Biochemist: The target is a DUF3168 domain-containing protein from Microbacterium: MTDIITVGASTIAPTVVLGYSSERAAQNIVHPILGAESPDVTLRPALLRSGTLSLGFSDTGSEGSSRAAETLLAAVGVGSLASTDRATVAMPFVVVGTVRRELEDATRNAWIVTFGYQETA

The starting antibody Fv, numbered sequentially along each chain, is: VH: QVQLVQSGAEVKKPGASVKVSCKASGYTFTDYDIVWVRQAPGQGLEWMGDLGPLVDLTFYSENFKGRVTMTRDTSTSTVYMELSSLRSEDTAVYYCARFDPEIVSFEHWGQGTLVTVSS VL: DIQMTQSPSSLSASVGDRVTITCQASQDIKDLLSWYQQKPGKAPKLLIYYADKLADGVPSRFSGSGSGQDYTLTISSLQPEDFATYYCLQLYNQYKTFGQGTKLEIK

The two are predicted to dock like this:
């Protein structure tokens, strides 16, 4: 039952991964040809997955664990996602953009860390 | 075929420093972090700190902060652990180990380096 | 800072015995726990990862169980080569905490 992020030899084990999404950008180039219906096409491999990950921390010590997650992701920016329940989401990645940490008001004991990612292999 | 080969045993006097090496082979050095663990005679295992070959993110145990420095040489696939201001209680076997993210564990260990600190 | 309490500290047993060793974490560590075997003069050898997964080449008489804060290593039928010291290790965060160890001796 665990989605786990590793950064180097450090582990981030959120209570839950929220809002996983992935996109793969196609890189084919379509060249319109004057006077023809059919274009010329340059084929290129699609990019690997990119998207956003949100990590929920609601267990005892969530303030500390969410701060450690923010620090690791922001400092290094390279990680690996593993999931025992959803093998297809597993990937090595780099952080893109910002790392955002928020406190949920409902319990004042739950934190969310959100970041953009780019799969690297 | 993953191998971690450590430097040989050392005998030091209190107040000196020691630098132990751990040469990695059989895998892509830059894909994995190395950690250092020590074991005093008759005692348990104690984590000292982590160092990655491409990721310059070092974590030291609070017990060693200020006395330990971990460095790397990517060109030789070697990591180093230097412990300064040695005391008799630093007598121990020092191990390097490779962190494997897929299992979140340490499957590959160096053979250990005995460091003896005596007056 | 996560504390790992391992028990018993030592244990005498005979070949063929069923042996259990426990580790208790000071907080939930989400099954991020490994078990290691160490013989005198040798580096630790990984037995179990993710609390209950058997490492490659480890005999099936070894098993791990538990969740949350409480974890158990079981040897179902002790063999002569199993007399060693056993350690748990938590890997929940950037810190690594070993249990104090359990020395398993010949009775």
């Amino acid at each position: 039952m665990t989605d786990i992020i590793t950064v180097g030899a450090s582990t981030i084990a959120p209570t839950v991964v929220l809002g996983y999404s992935s996109e793969r950008a196609a890189q084919n180039i379509v060249h319109p040809i004057l006077g023809a219906e059919s274009p010329d096409v340059t084929l290129r491999p699609a990019l690997l997955r990119s998207g956003t990950l949100s990590l929920g921390f609601s267990d005892t010590g969530s303030e500390g664990s969410s701060r450690a997650a923010e620090t690791l992701l922001a400092a290094v920016g390279v990680g690996s996602l593993a999931s025992t329940d959803r093998a297809t989401v597993a990937m090595p990645f780099v952080v893109v953009g910002t790392v955002r940490r928020e406190l949920e008001d409902a319990t004042r004991n739950a934190w969310i860390v959100t970041f953009g990612y780019q799969e690297t292999a | 075929q993953v191998q971690l080969v450590q430097s040989g045993a050392e005998v030091k006097k209190p107040g000196a420093s020691v630098k132990v090496s751990c040469k990695a082979s059989g895998y892509t050095f830059t894909d994995y972090d190395i950690v250092w663990v020590r074991q005093a005679p008759g005692q348990g295992l104690e984590w000292m700190g982590d160092l990655g070959p491409l990721v310059d993110l070092t974590f030291y145990s609070e017990n060693f902060k200020g006395r330990v420095t971990m460095t790397r040489d990517t060109s030789t696939s070697t990591v180093y652990m230097e412990l300064s201001s040695l005391r008799s209680e630093d007598t121990a076997v020092y191990y390097c180990a490779r962190f494997d993210p897929e299992i979140v564990s340490f499957e590959h260990w160096g053979q250990g380096t005995l460091v003896t600190v005596s007056s | 800072d996560i504390q790992m309490t391992q028990s018993p500290s030592s244990l005498s047993a005979s070949v063929g015995d069923r042996v259990t060793i426990t580790c208790q974490a000071s907080q939930d560590i989400k099954d991020l726990l490994s078990w290691y075997q160490q013989k005198p003069g040798k580096a630790p050898k990984l037995l179990i990862y993710y609390a209950d997964k058997l490492a490659d080449g480890v005999p099936s008489r070894f098993s791990g169980s538990g969740s949350g804060q409480d974890y158990t290593l079981t040897i179902s039928s002790l063999q002569p080569e199993d007399f060693a010291t056993y350690y748990c290790l938590q890997l929940y965060n950037q810190y690594k905490t070993f249990g104090q160890g359990t020395k398993l001796e010949i009775k």

Structural biologist: Every structure here is a prediction, and each effect on binding reflects a computed interface score rather than an experiment.

Biochemist: What happens with heavy V55I + P101S?

Structural biologist: It scores below the starting design, which remains the baseline. There, heavy V55 in CDR-H2 rests against target V76, and heavy P101 in CDR-H3 grazes target T6. The variant has no reliable pose. Losing proline may loosen the loop, but the bulkier isoleucine could also be responsible.

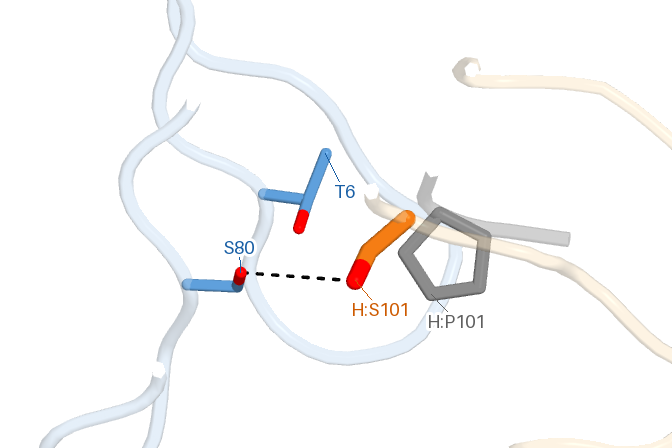
Heavy P101S near target T6 and S80, with the old side chain gray, the new one orange and target residues blue. The close-ups each come from a single predicted structure, whose polar contacts are dashed; the text goes by what most predictions agree on, which may be fewer bonds.

Biochemist: And heavy D50E + F99Y?

Structural biologist: The modelled interaction gets much weaker. In the baseline, heavy D50 lies against target A9, while heavy F99 covers target T6, G8 and A9. Both substitutions lengthen a side chain beside a small target loop, so crowding is plausible, though the variant cannot be placed with confidence.

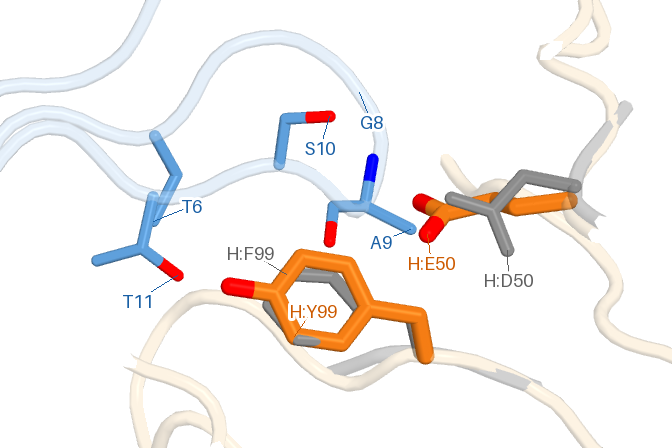
Heavy D50E + F99Y, overlaid on the baseline pose, with target T6, G8, A9, S10 and T11.

Biochemist: How does heavy F99K + light N93D fare?

Structural biologist: It is far inferior by the score, with no dependable pose. Lysine puts a flexible, charged chain where a flat ring covered the target loop. Aspartate adds another charge in CDR-L3, where light N93 only brushed target S10 and T11. Either could be costly to shield from water.

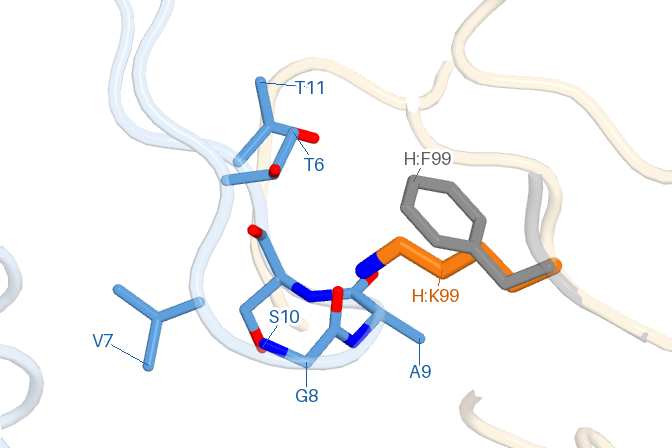
Heavy F99K, overlaid on the baseline pose, with target residues T6 through T11.

Biochemist: What about heavy V104I + light N93D?

Structural biologist: That scores far below the baseline, and its placement is uncertain. Heavy V104 in CDR-H3 only skims target I4, T6 and T11, and isoleucine adds just one carbon. The recurrence of light N93D casts suspicion on the aspartate without isolating it.

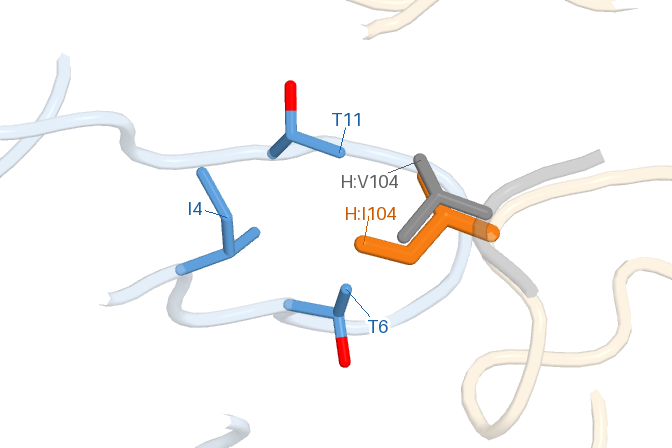
Heavy V104I beside target I4, T6 and T11.

Biochemist: And heavy F99V + light Y92V?

Structural biologist: The modelled interaction weakens sharply, and no clear pose emerges. Two rings disappear: heavy F99 over the target loop and light Y92 against target A13. Valine is hydrophobic but probably too short to replace one or both.

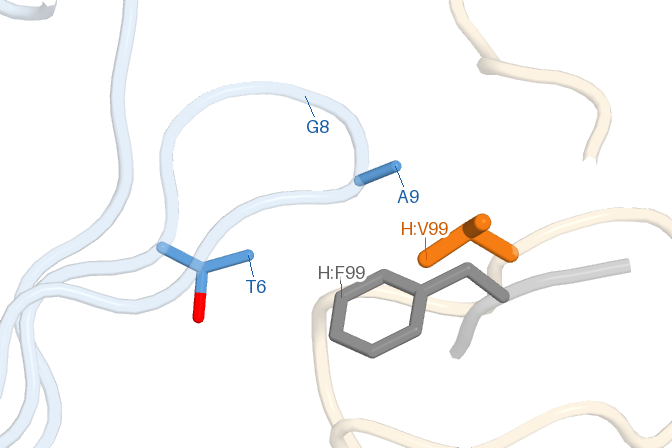
Heavy F99V beside target T6, G8 and A9.

Biochemist: What does heavy L57F + light N93G do?

Structural biologist: It is superior by the score and becomes the baseline. Heavy L57 in CDR-H2 hardly reached target V7, A75 and V76, whereas phenylalanine settles against A75. Light G93 forms hydrogen bonds with target T11, including one between backbones, which asparagine did not. Removing the side chain may let CDR-L3 approach that strand. Light K30 also gains target A13, while light Y50 loses target I4. Either substitution could supply the benefit.

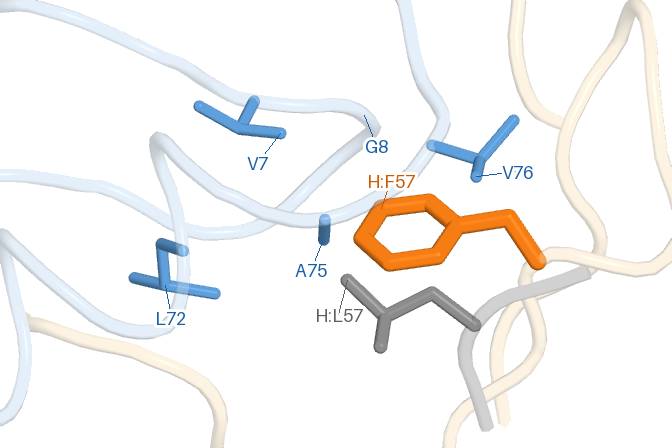
Heavy L57F among target V7, G8, L72, A75 and V76.

Biochemist: From there, how is light Y92W + G93D?

Structural biologist: It falls far below the new baseline and lacks a trustworthy pose. Tryptophan enlarges the ring against target A13, and aspartate replaces the glycine bonded to target T11. Every variant with aspartate at light 93 has done badly, suggesting that it suits this strand poorly.

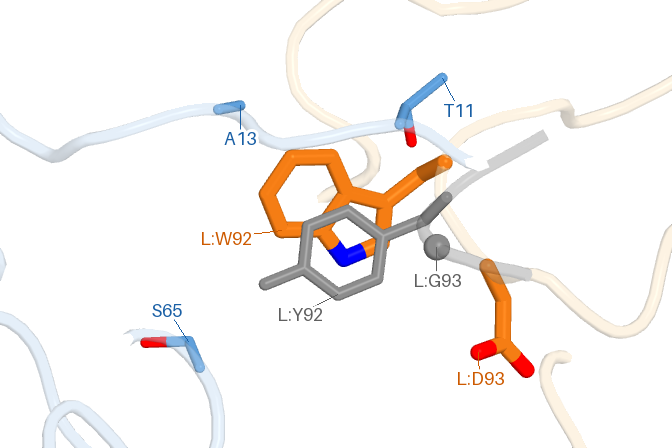
Light Y92W + G93D near target T11, A13 and S65.

Biochemist: What about heavy D33S + L54K?

Structural biologist: The modelled interaction gets stronger, and both substitutions carry forward. Heavy D33 in CDR-H1 touched target G8 and A9 and hydrogen-bonded to the A9 backbone; serine keeps only the packing on A9. Heavy L54 had no consistent partner, but lysine reaches target V78, presumably with its hydrocarbon stem. Light Q94 also picks up target S10 in this model. Shedding a charge beside the uncharged target loop may outweigh the lost hydrogen bond, though the two substitutions cannot be separated.

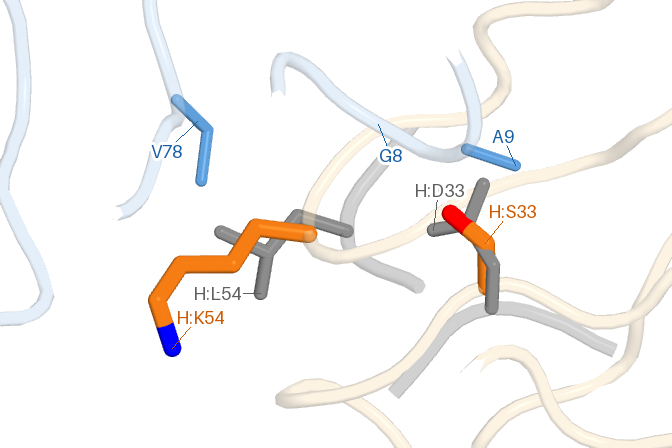
Heavy D33S + L54K with target G8, A9 and V78.

Biochemist: And heavy P101T + V104E?

Structural biologist: By the score it is greatly inferior, with no settled pose. Heavy P101 now rests on target T6, and threonine gives up its rigid ring. Glutamate replaces heavy V104 near target I4, T6 and T11, none of which can balance its charge. Both are plausible liabilities.

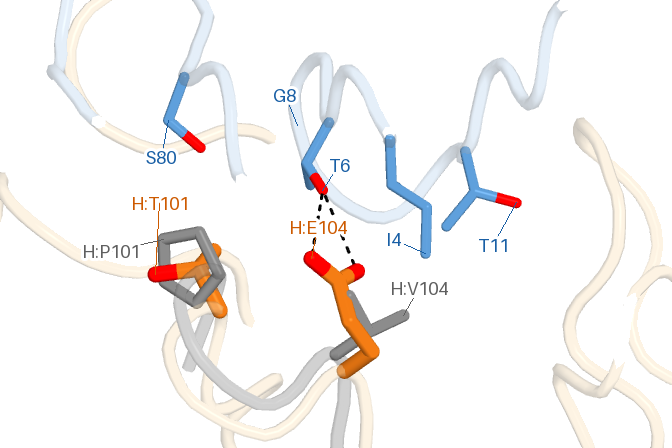
Heavy P101T + V104E with target I4, T6, G8, T11 and S80.

Biochemist: How does heavy V55Y + light L91N compare?

Structural biologist: It scores well below the baseline, and the model cannot place it reliably. Heavy V55 has no regular target contact at this stage. Light L91 bonds to target T11 through its backbone, which asparagine could also do, so the contacts do not explain the drop. The leucine side chain may support the shape of CDR-L3.

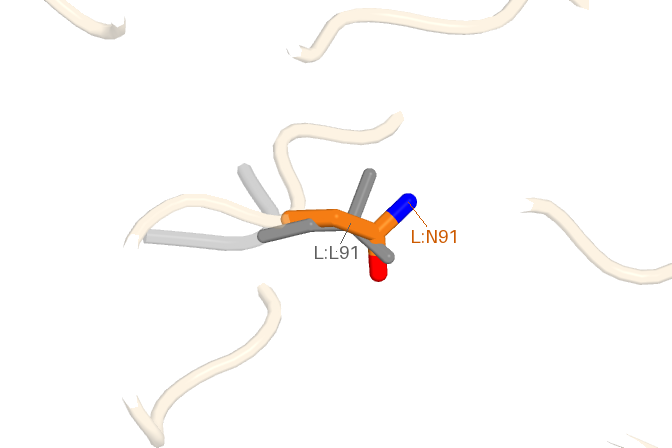
Light L91N, with no target residue close enough to be drawn.

Biochemist: What comes of heavy F99Q + light Q94F?

Structural biologist: A much weaker modelled interaction, without a convincing pose. Polar glutamine replaces the heavy-chain ring over target T6, G8 and A9. Light Q94 lies against target S10 and L72; phenylalanine might suit the leucine but crowd the serine.

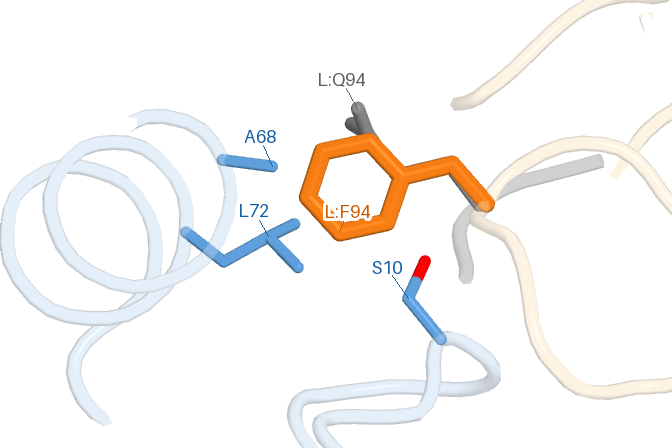
Light Q94F, overlaid on the baseline pose, with target S10, A68 and L72.

Biochemist: And heavy F57Y + V104I?

Structural biologist: It scores about level, so the baseline stays. Heavy F57 leans on target V76 in this baseline, and tyrosine spreads across L72, A75 and V76. Heavy I104 turns valine's glancing contacts into packing on target I4 and T6. Broader contact brings no clear gain, but isoleucine is tolerated here, which points further toward light N93D in their earlier pairing.

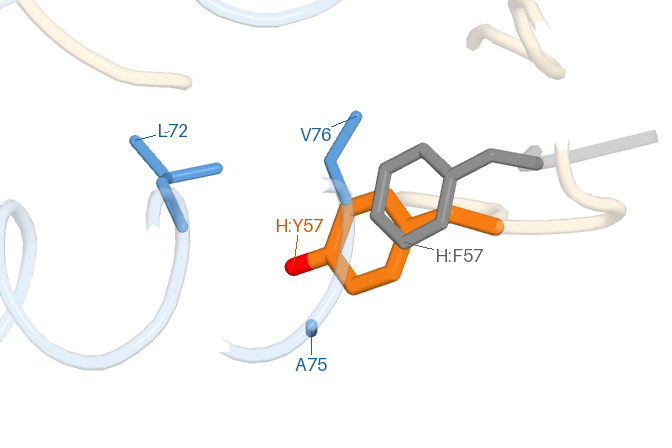
Heavy F57Y against target L72, A75 and V76.

Biochemist: What about heavy F99I + light D31T?

Structural biologist: It is markedly inferior by the score, and its pose is unresolved. Light D31 in CDR-L1 has no lasting target contact, so heavy F99I is the likelier cause. A branched side chain probably cannot cover target G8 and A9 as a flat ring does.

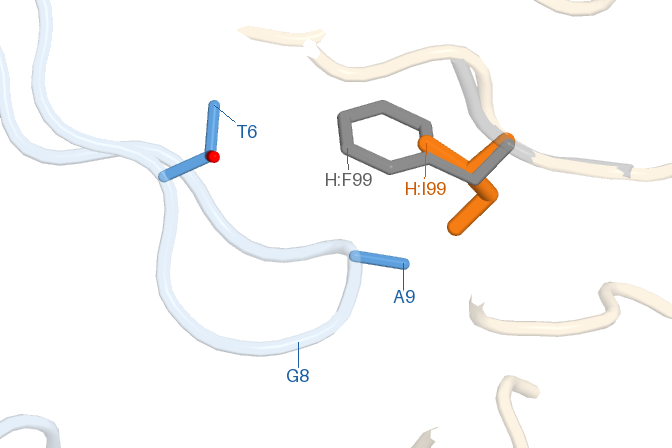
Heavy F99I, overlaid on the baseline pose, with target T6, G8 and A9.

Biochemist: How does heavy D50Y + F57R do?

Structural biologist: The modelled interaction is essentially unchanged, and neither is kept. Heavy D50 touched target A9; tyrosine adds G8 and a hydrogen bond to S10. Heavy R57 only skims the hydrophobic patch where phenylalanine met target V76. Heavy V55 and V104 gain target V76 and I4, respectively, while heavy P101 and light K96 lose packing on target T6 and A9. Gains and losses may cancel. Since tyrosine fits at heavy 50, size alone is an unlikely objection to the earlier D50E.

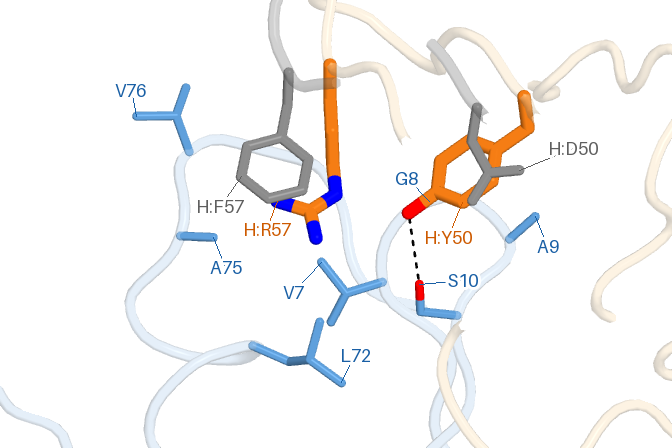
Heavy D50Y + F57R with target V7, G8, A9, S10, L72, A75 and V76.

Biochemist: And heavy G52D + V55Y?

Structural biologist: This scores above the baseline and replaces it. Neither CDR-H2 position had a stable contact. Now heavy D52 meets target G8, and heavy Y55 covers target V78, which heavy K54 releases. Heavy F57 gains target V7 and V78, and heavy S33 regains target G8. The loop appears to fit more closely, though the credit cannot be divided. Heavy V55Y is acceptable here, making light L91N the likelier problem in their earlier trial.

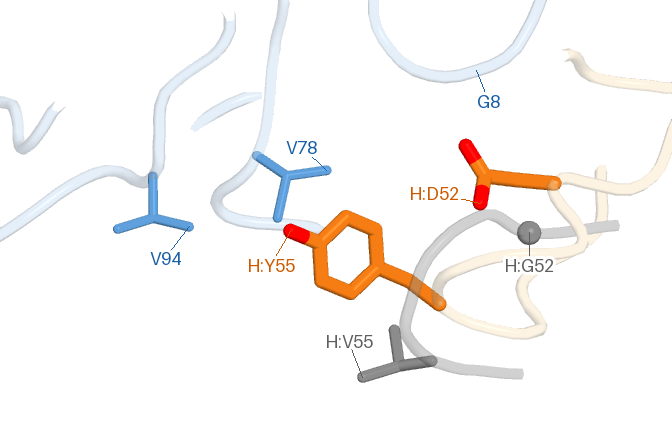
Heavy G52D + V55Y with target G8, V78 and V94.

Biochemist: What does heavy D52Y + light L32I give?

Structural biologist: The modelled interaction becomes far weaker, so the baseline stands. Heavy Y52 still touches target G8, and light I32 retains leucine's contacts with target I4 and T11. Heavy S33 trades packing on target G8 for a hydrogen bond to the A9 backbone, heavy F57 loses target V78, and light Y50 regains target I4. Tyrosine may nudge its neighbors aside, but these modest shifts do not explain so large a drop.

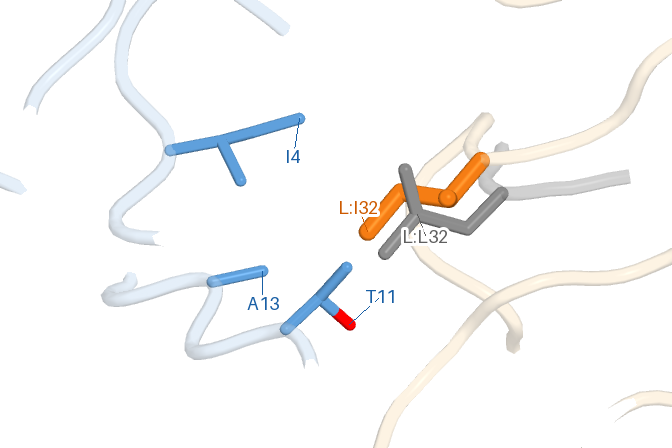
Light L32I beside target I4, T11 and A13.

Biochemist: Which design is best overall?

Structural biologist: The one carrying heavy D33S + G52D + L54K + V55Y + L57F and light N93G. It scores far above the start, with moderate confidence in its predicted interface: VH: QVQLVQSGAEVKKPGASVKVSCKASGYTFTDYSIVWVRQAPGQGLEWMGDLDPKYDFTFYSENFKGRVTMTRDTSTSTVYMELSSLRSEDTAVYYCARFDPEIVSFEHWGQGTLVTVSS VL: DIQMTQSPSSLSASVGDRVTITCQASQDIKDLLSWYQQKPGKAPKLLIYYADKLADGVPSRFSGSGSGQDYTLTISSLQPEDFATYYCLQLYGQYKTFGQGTKLEIK

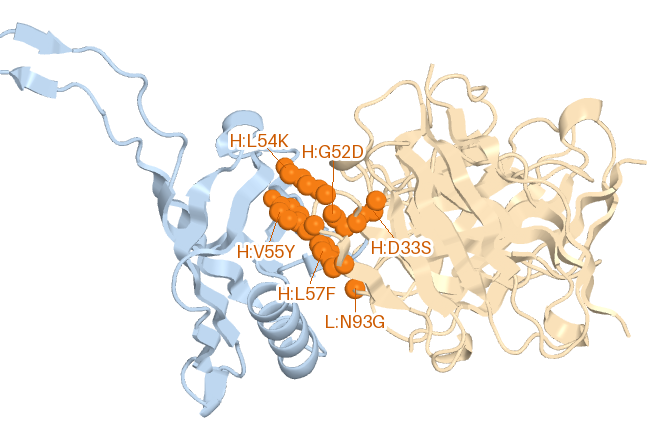
The final complex, with the target pale blue, the binder pale orange and side chains that differ from the start as orange spheres.

Biochemist: So what does this target want from a binder?

Structural biologist: The predictions favor a close fit around the target's G8–A9 loop and its flanking strands. Heavy F99 supplies a flat hydrophobic ring, surrounded by compact heavy S33, D52 and P101, while light K96 bonds to the target A9 backbone. Heavy Y55 and F57 lay aromatic rings over the patch formed by target V7, V76 and V78. Light L91 and G93 offer backbone hydrogen bonds to target T11, with glycine preferred at 93. Light L32, Y92 and Q94 cover target I4, A13 and S10, respectively, and light K30 provides a positive partner for target D59.

The predictions argue against replacing heavy F99 or P101, placing acids at light 93 or heavy 104, and making light 91 polar. A ring at heavy 52 is suspect too. All of this comes from paired substitutions, so the best-supported warnings are those that recur: losing heavy F99 and putting aspartate at light 93.